A nanobody against a Providencia NinX family protein

The starting design was a nanobody of 114 residues, modelled with its three CDR loops against a phage protein of the NinX family from Providencia. The target sequence may be just one domain of that protein.

Target: MMITVRARELRGKALDWAVIEANGESHREDAYRKHYSEQWEHCGELLEKYCIELSIYEDFYSATRVSTSPRDDSDYPIGHGSNYREAICRFVVLYQLGEEVQIPASLQES

Starting nanobody: QVQLVESGGGLVQAEGSLRLSCLVSGDISSASVEGWYRQAPGKQREFVARITSRGSTKYADSVRGRFTISKDNSKKTLYLQMGSLQPEDTAVYYCRLESYYVYWGQGTQVTVSS

The two are predicted to dock like this:
């Protein structure tokens, strides 16, 4: 059973699952081995793939796409998190899937 | 839906002062960052100052001590108080908001004559 959740509220396993979907990996046999929000080994691949710029402000972290062209304006979403990995993962989900995403109800955190 | 409207630019003599304003409308995140950038003719857009939702400020070295960023949450307005202006400060000044997305204003021209 699938439920609709806000991308900006995803955490933990639900967030990791959504990143796998966003990254186009849901059909791969080894996709479930990725723990994007928990391990830099996995999360780090996203930085280069999506050209992500990272910032820290007091007690929150931001991730968004850096422009690779001379154009100055940007309509990229900003992923916010309590750490860099969470911000990166939320950015990827927002960028690829949008503000609301569907996840298996079994991944909803209690 | 978010809009940023700058005002307060103009022509000013060296050593003069100006105050720029940026009216922020629309729904913004509680984890937001508001700032000013500037772009002189033929140069890249550069950072000037920013202020976080909690009031922490940062300034470019070239303006520290001369410029002051502040905001009035009740008026949803970001300010840049510019003092001791020099011809090198001549540029189009842009308001920037980091909220759910990155937003830019249209810019306001500041010209400092010698």
């Amino acid at each position: 059973m699938m439920i609709t959740v806000r991308a900006r509220e995803l955490r933990g396993k639900a967030l990791d699952w959504a990143v796998i979907e966003a990254n186009g990996e849901s059909h791969r046999e080894d996709a479930y081995r990725k723990h994007y929000s928990e391990q830099w080994e996995h999360c780090g691949e996203l930085l280069e793939k999506y050209c992500i710029e990272l910032s820290i402000y007091e007690d929150f972290y931001s991730a968004t796409r850096v422009s690779t062209s001379p154009r100055d304006d940007s309509d990229y979403p900003i992923g916010h998190g309590s750490n860099y990995r969470e911000a990166i993962c939320r950015f990827v989900v927002l960028y690829q899937l949008g503000e609301e995403v569907q996840i298996p109800a079994s991944l909803q955190e209690s | 839906q978010v809009q940023l409207v700058e005002s307060g630019g103009g022509l000013v003599q060296a050593e003069g002062s100006l105050r720029l304003s940026c009216l922020v409308s629309g729904d913004i995140s509680s984890a937001s960052v508001e700032g000013w950038y500037r772009q002189a003719p033929g140069k890249q857009r550069e950072f000037v100052a920013r202020i976080t939702s909690r009031g922490s400020t940062k300034y470019a070295d070239s303006v520290r001590g001369r410029f002051t960023i502040s905001k009035d949450n009740s008026k949803k307005t970001l300010y840049l108080q510019m003092g001791s202006l020099q011809p090198e400060d001549t540029a189009v000044y842009y308001c920037r908001l980091e909220s759910y997305y990155v937003y830019w204003g249209q810019g306001t021209q500041v010209t400092v004559s010698s």

Residues are numbered sequentially along each chain, not by an antibody scheme. All the structures were computed, and every verdict on binding is a prediction drawn from a modelled interface rather than a measurement.

CDR1 and CDR2 sat on the target loop running from Y57 to F60. The binder's A31 touched F60, its V33, R50 and T52 gathered around Y57, its T52, R54 and S56 lay against E58, and its R54 made a salt bridge with D59. CDR3, from E98 to V102, reached the target's Y57, R8, E99 and the stretch from Y76 to I78. Each mutant was built on the best design so far, which we'll call the reference, and compared with it.

We begin with S99M, in CDR3, where the serine only grazed the target's I78 and H80. Given this mutation, the binder was predicted to bind far worse. The model found no convincing way to seat it on the target. Serine had few contacts to lose, so perhaps a long, greasy side chain disturbed the loop itself.

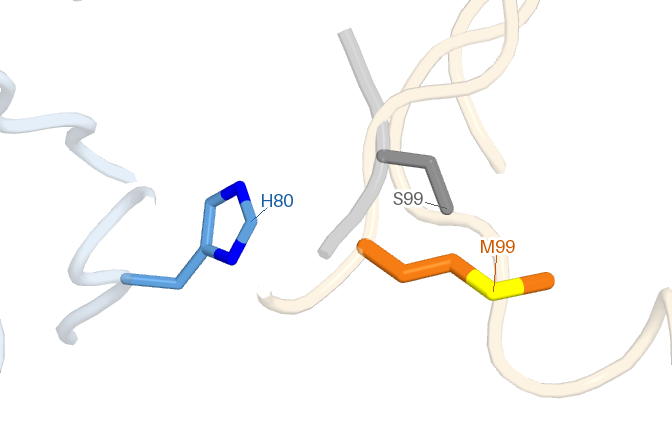
S99M near the target's H80, with the old side chain in gray, the new one in orange and target residues in blue. Dashes in these pictures mark polar contacts in a single prediction; the discussion ignores those that don't recur across predictions.

R54F replaced the CDR2 arginine that lay against the target's E58 and paired with D59. According to the model, it left binding about the same, and the reference stayed. The phenylalanine rested on D59 and F60. Elsewhere, the binder's S56 let go of E58 and its E98 gained a hydrogen bond to the target's S62. The new contacts may have made up for the lost salt bridge.

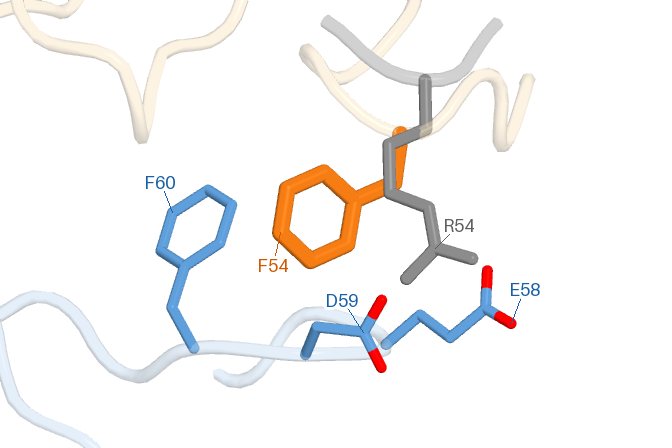
R54F with the target's E58, D59 and F60.

Y101L changed a CDR3 tyrosine that lay on the target's Y76 and P77 and hydrogen-bonded to its E99. This form of the binder was predicted to grip much less tightly, and it had no reliable pose. Leucine is hydrophobic, but it offers neither a flat ring to lay against proline nor a hydroxyl for glutamate, and either might have been missed.

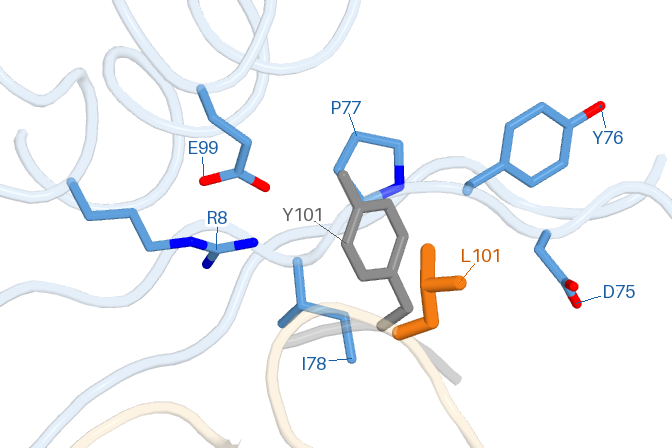
Y101L with the target's R8, D75 to I78, and E99.

Next came S29T+V33P+Y100V. In CDR1, S29 brushed the target's H80 and V33 rested on its Y57. In CDR3, Y100 lay against the target's R8 and used its backbone to hydrogen-bond to R8 and to the backbone of I78. The mutant's predicted affinity sank far below the reference, with no dependable placement. Proline could have distorted CDR1, or valine could have covered R8 poorly, but we can't separate the three mutations.

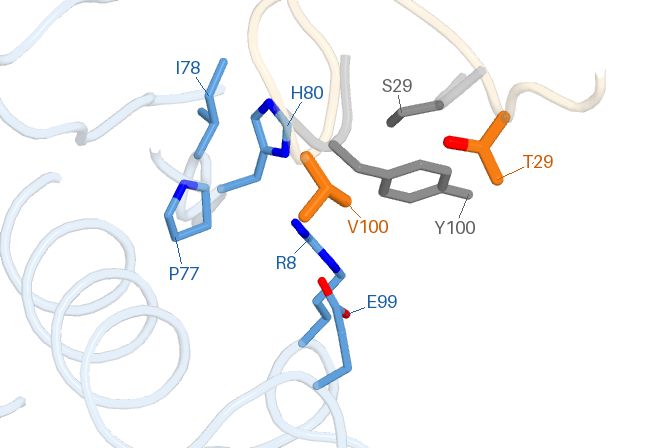
Y100V and S29T, laid onto the earlier design's pose, with the target's R8, P77, I78, H80 and E99.

V33Y+T52D+Y101K changed the valine on the target's Y57, the threonine that touched Y57 and hydrogen-bonded to E58, and the tyrosine on Y76 and P77. With these mutations, the binder was expected to bind far worse. No trustworthy complex emerged. An aspartate beside the target's E58 could be repelled, though added bulk at 33 and the lost ring at 101 were suspects too.

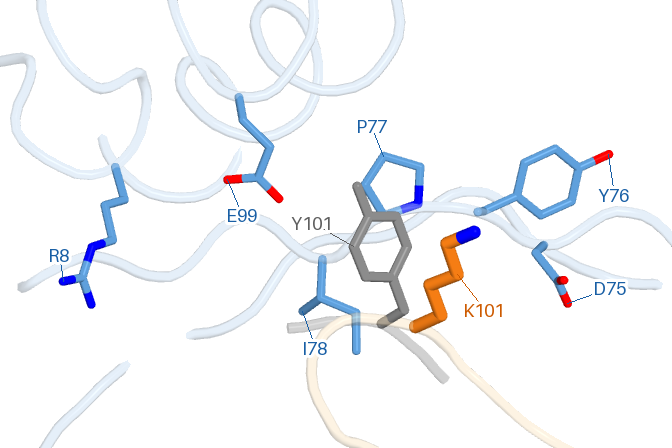
Y101K from this mutant, with the target's R8, D75 to I78, and E99.

A31F enlarged the CDR1 alanine that touched the target's F60. In the model, binding was essentially unaffected, so the mutation wasn't kept. The new ring also lay on F60, while the binder's S56 lost touch with E58. There was apparently room here, but filling it with a ring brought no net gain.

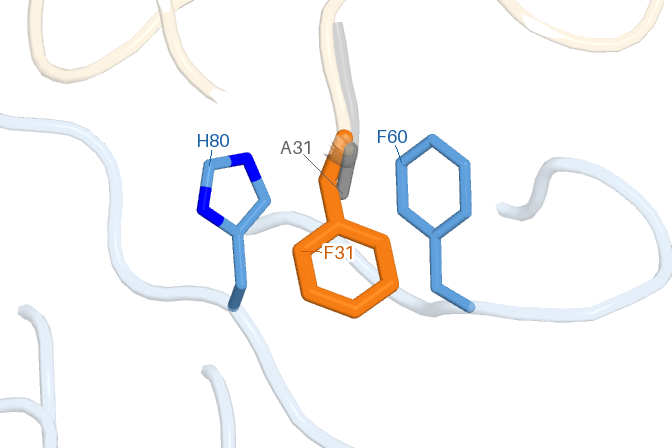
A31F with the target's F60 and H80.

E98W replaced the CDR3 glutamate that hydrogen-bonded to the target's Y57 and leaned on I78. The E98W binder was predicted to hold the target less tightly, and its position became uncertain. Tryptophan may have been too large for the space, and it also removed a negative charge.

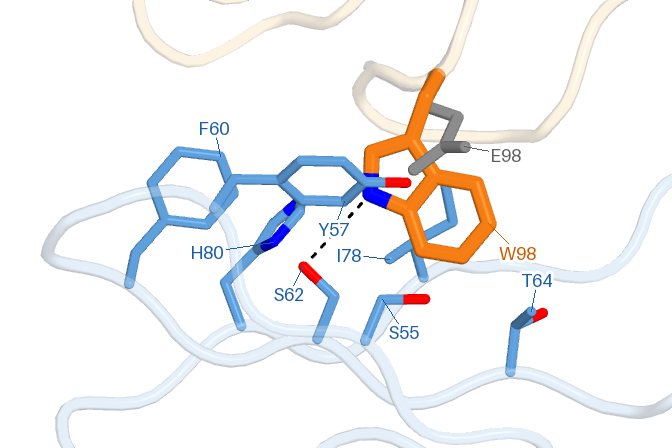
E98W among target residues including Y57, F60, I78 and H80.

V33M+S99L+Y100P altered the valine on the target's Y57, the serine near I78 and H80, and the tyrosine bonded to R8 and I78. Its computed affinity fell well below that of the reference, and the model couldn't settle on a pose. Proline has no backbone NH and restricts the chain, a plausible problem where the backbone makes hydrogen bonds, although the other mutations may have contributed.

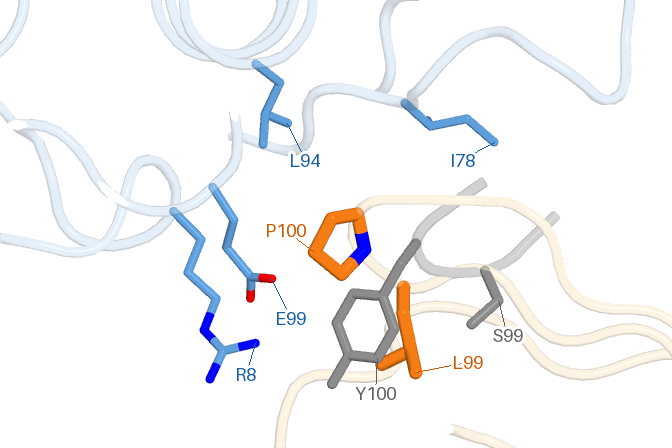
Y100P and S99L with the target's R8, I78, L94 and E99.

S99I returned to the serine that just brushed the target's I78 and H80. With isoleucine there, the binder was likely to bind far worse, by prediction, and no credible pose was found. Like methionine, it put a larger hydrophobic group where a small polar one had been, which suggested that this bend of CDR3 disliked that chemistry.

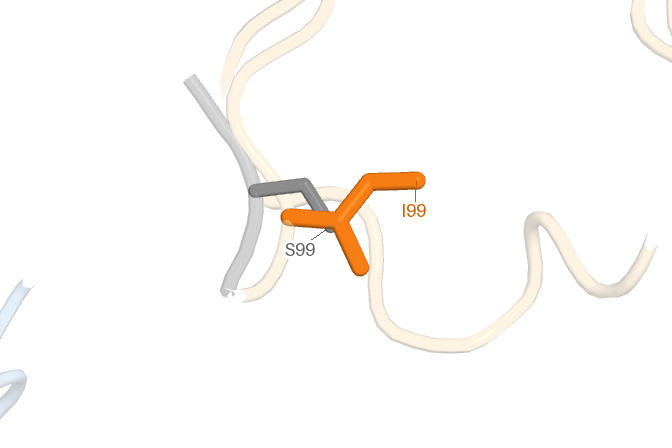
S99I, with no target residue close enough to be drawn.

S29A+R50Q+Y101R changed the serine near the target's H80, the CDR2 arginine against Y57, and the tyrosine bonded to the target's E99. The model indicated that they greatly decreased binding, and it couldn't place the binder with confidence. Support for the target's Y57 and P77 may have weakened together, but no single mutation could be blamed.

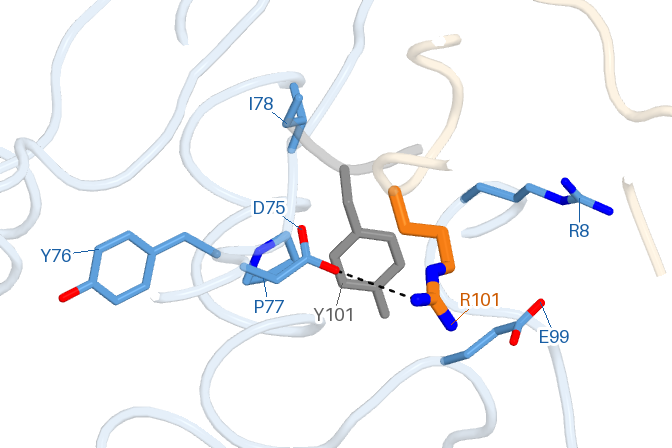
Y101R from this mutant, with the target's R8, D75 to I78, and E99.

R50V+T52V+Y101L replaced both CDR2 residues on the target's Y57, including the threonine bonded to E58, along with the tyrosine on Y76 and P77. This form was predicted to grip far more weakly, again without a reliable pose. Y101L had done as badly alone, so we learned little about the valines.

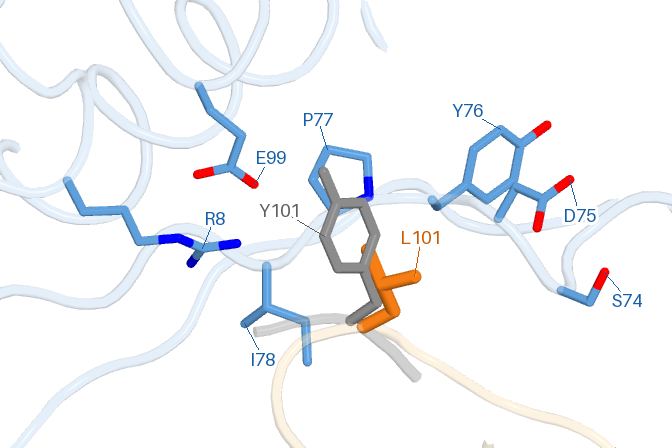
Y101L from this mutant, with the target's R8, S74 to I78, and E99.

V33M, by itself, lengthened the CDR1 side chain resting on the target's Y57. Its modelled affinity dropped below the reference. Methionine reached both Y57 and F60, but the binder shifted. Its D27 formed a salt bridge with the target's R6, its S29 hydrogen-bonded to R6, and its S30 touched R8. Meanwhile its A31 left F60, and its R50 and T52 left Y57. The longer side chain seemed to push its neighbours off, and the new contacts didn't repay that.

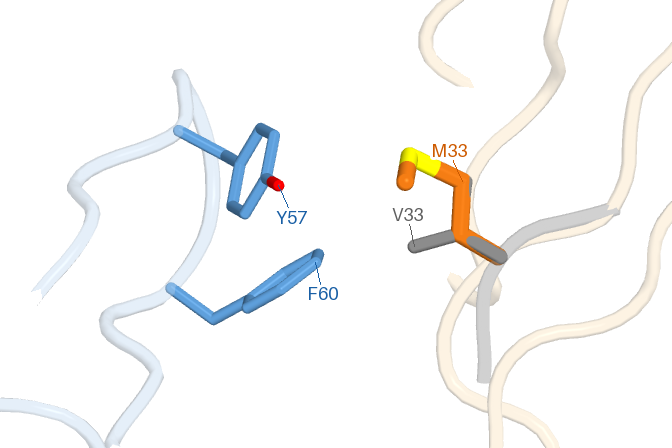
V33M with the target's Y57 and F60, the old binder laid onto the new pose.

Y101R, also alone, replaced the ring that lay on the target's Y76 and P77 and bonded to E99. Given arginine, the binder was expected to bind worse, though the drop was smaller than with leucine. There was no firm pose to inspect. Arginine could in principle pair with the target's E99, but it apparently couldn't stand in for tyrosine.

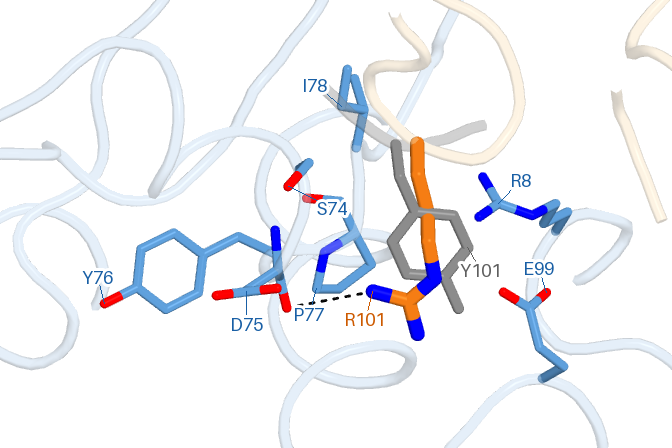
Y101R with the target's R8, S74 to I78, and E99.

Y101P put proline in place of that same tyrosine over the target's Y76 and P77. According to the model, it sharply decreased binding and left the complex ill-defined. Proline lacked both the aromatic face and the hydroxyl, and probably strained CDR3 as well.

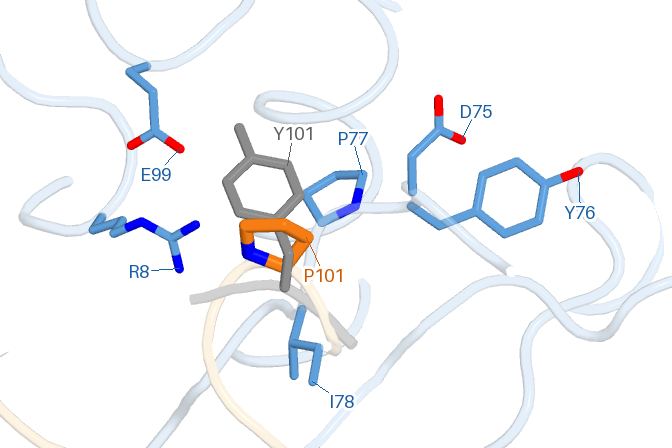
Y101P, laid onto the earlier design's pose, with the target's R8, D75 to I78, and E99.

E98D shortened the glutamate that hydrogen-bonded to the target's Y57 and touched I78. The E98D binder was predicted to grip more tightly, and it became the reference. Aspartate kept the contact with I78 but lost the hydrogen bond. The binder's Y103 now met the target's D75, while its A31 eased away from F60. A shorter acid may have let CDR3 settle closer, which would also fit the trouble with tryptophan.

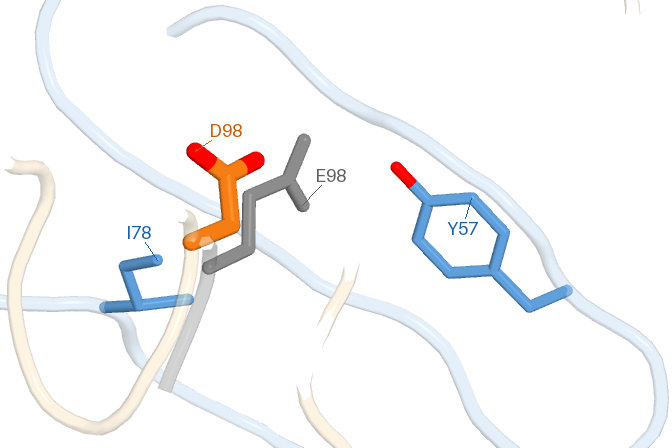
E98D with the target's Y57 and I78.

I28L+A31L+R54K was built on that design. In CDR1, I28 had no lasting target contact and A31 now only grazed the target's F60, while in CDR2, R54 paired with D59. The mutant's predicted affinity rose above the reference, and all three mutations were carried forward. L31 lay against both F60 and H80, K54 kept the salt bridge, and L28 stayed clear of the target. Leucine bridging two rings was an attractive explanation, but it wasn't tested alone, and phenylalanine at 31 had been neutral in the starting design.

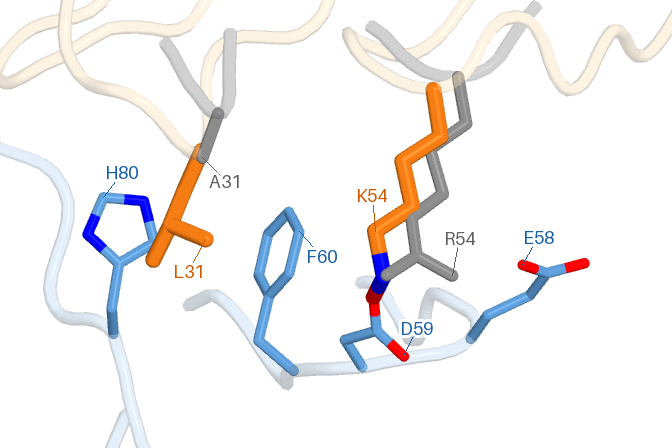
A31L and R54K with the target's E58, D59, F60 and H80.

T52Y+Y100Q+V102M changed the threonine on the target's Y57, the tyrosine bonded to R8 and I78, and a CDR3 valine that by now touched T64 and I78 and hydrogen-bonded, backbone to backbone, with Y76. With these, the binder was predicted to bind far worse, and no convincing pose remained. Larger side chains at 52 and 102 might have crowded the interface, or the ring at 100 might have been missed.

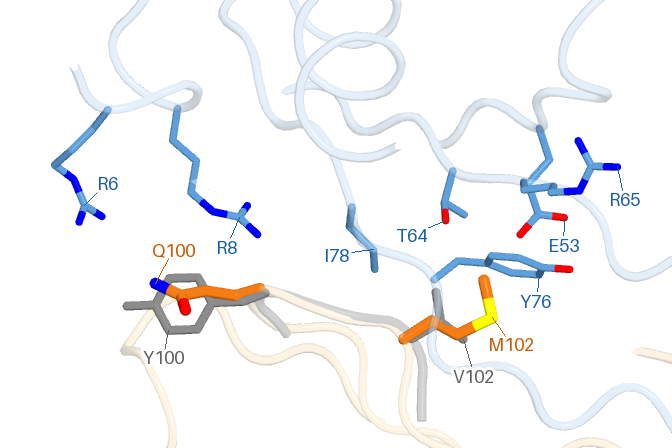
V102M and Y100Q among target residues including R8, T64, Y76 and I78.

S99D put an acid in place of the CDR3 serine that skimmed the target's I78 and H80. According to the model, it increased binding, and it became the reference. Aspartate made only the same faint contacts, so those didn't explain the gain. A short polar side chain may have favoured the loop's bound shape in a way methionine and isoleucine couldn't.

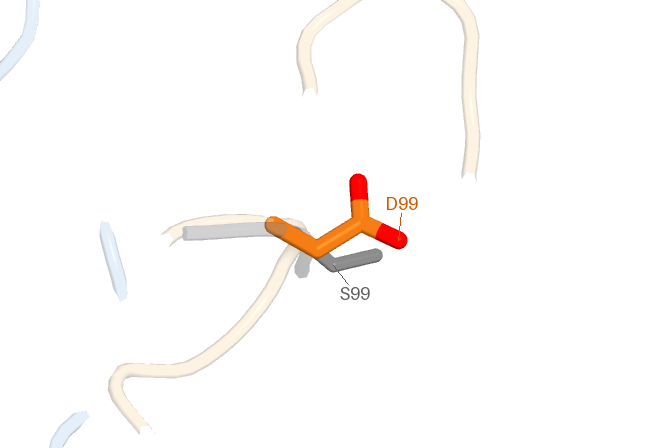
S99D, with no target residue close enough to be drawn.

The best design overall was therefore I28L+A31L+R54K+E98D+S99D. It was predicted to bind far better than the start, with a confidently modelled interface.

Final nanobody: QVQLVESGGGLVQAEGSLRLSCLVSGDLSSLSVEGWYRQAPGKQREFVARITSKGSTKYADSVRGRFTISKDNSKKTLYLQMGSLQPEDTAVYYCRLDDYYVYWGQGTQVTVSS

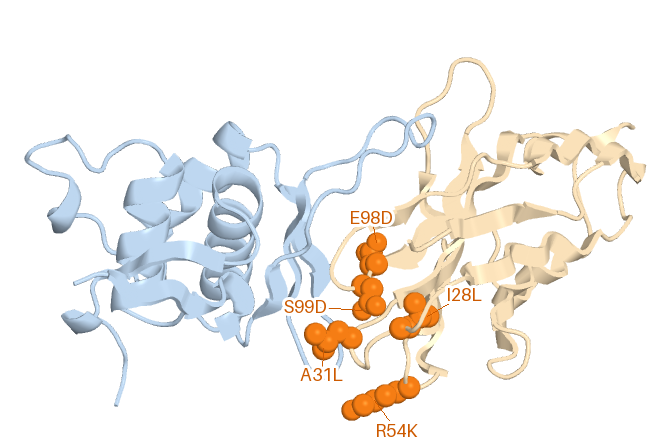
The whole final complex, with the target in pale blue, the binder in pale orange and the side chains that differ from the start as orange spheres.

So what did this target want? The predictions favoured a CDR3 laid along the target's Y76 to I78, held by backbone hydrogen bonds from the binder's Y100 and V102, with Y100 also against the target's R8. Both were changed only in combinations, so their side-chain needs remained uncertain. The evidence was firmer for tyrosine at 101, covering the target's D75, Y76 and P77 and bonding to its E99. At 98 and 99, the predictions favoured short, acidic aspartates. Around this core, in the final model, the binder's R96 formed a salt bridge with the target's E53, its Y103 touched D75, and its framework Y94 rested on P70, though none of those was mutated.

On the other side, the favoured design kept a compact valine at 33, joining R50 and T52 around the target's Y57. It had leucine at 31 against F60 and H80, and lysine at 54 facing D59, although both positions tolerated phenylalanine. What the predictions argued against was replacing the tyrosine at 101, putting large hydrophobic residues at 98 or 99, and lengthening 33 so that its neighbours lost their hold on the target.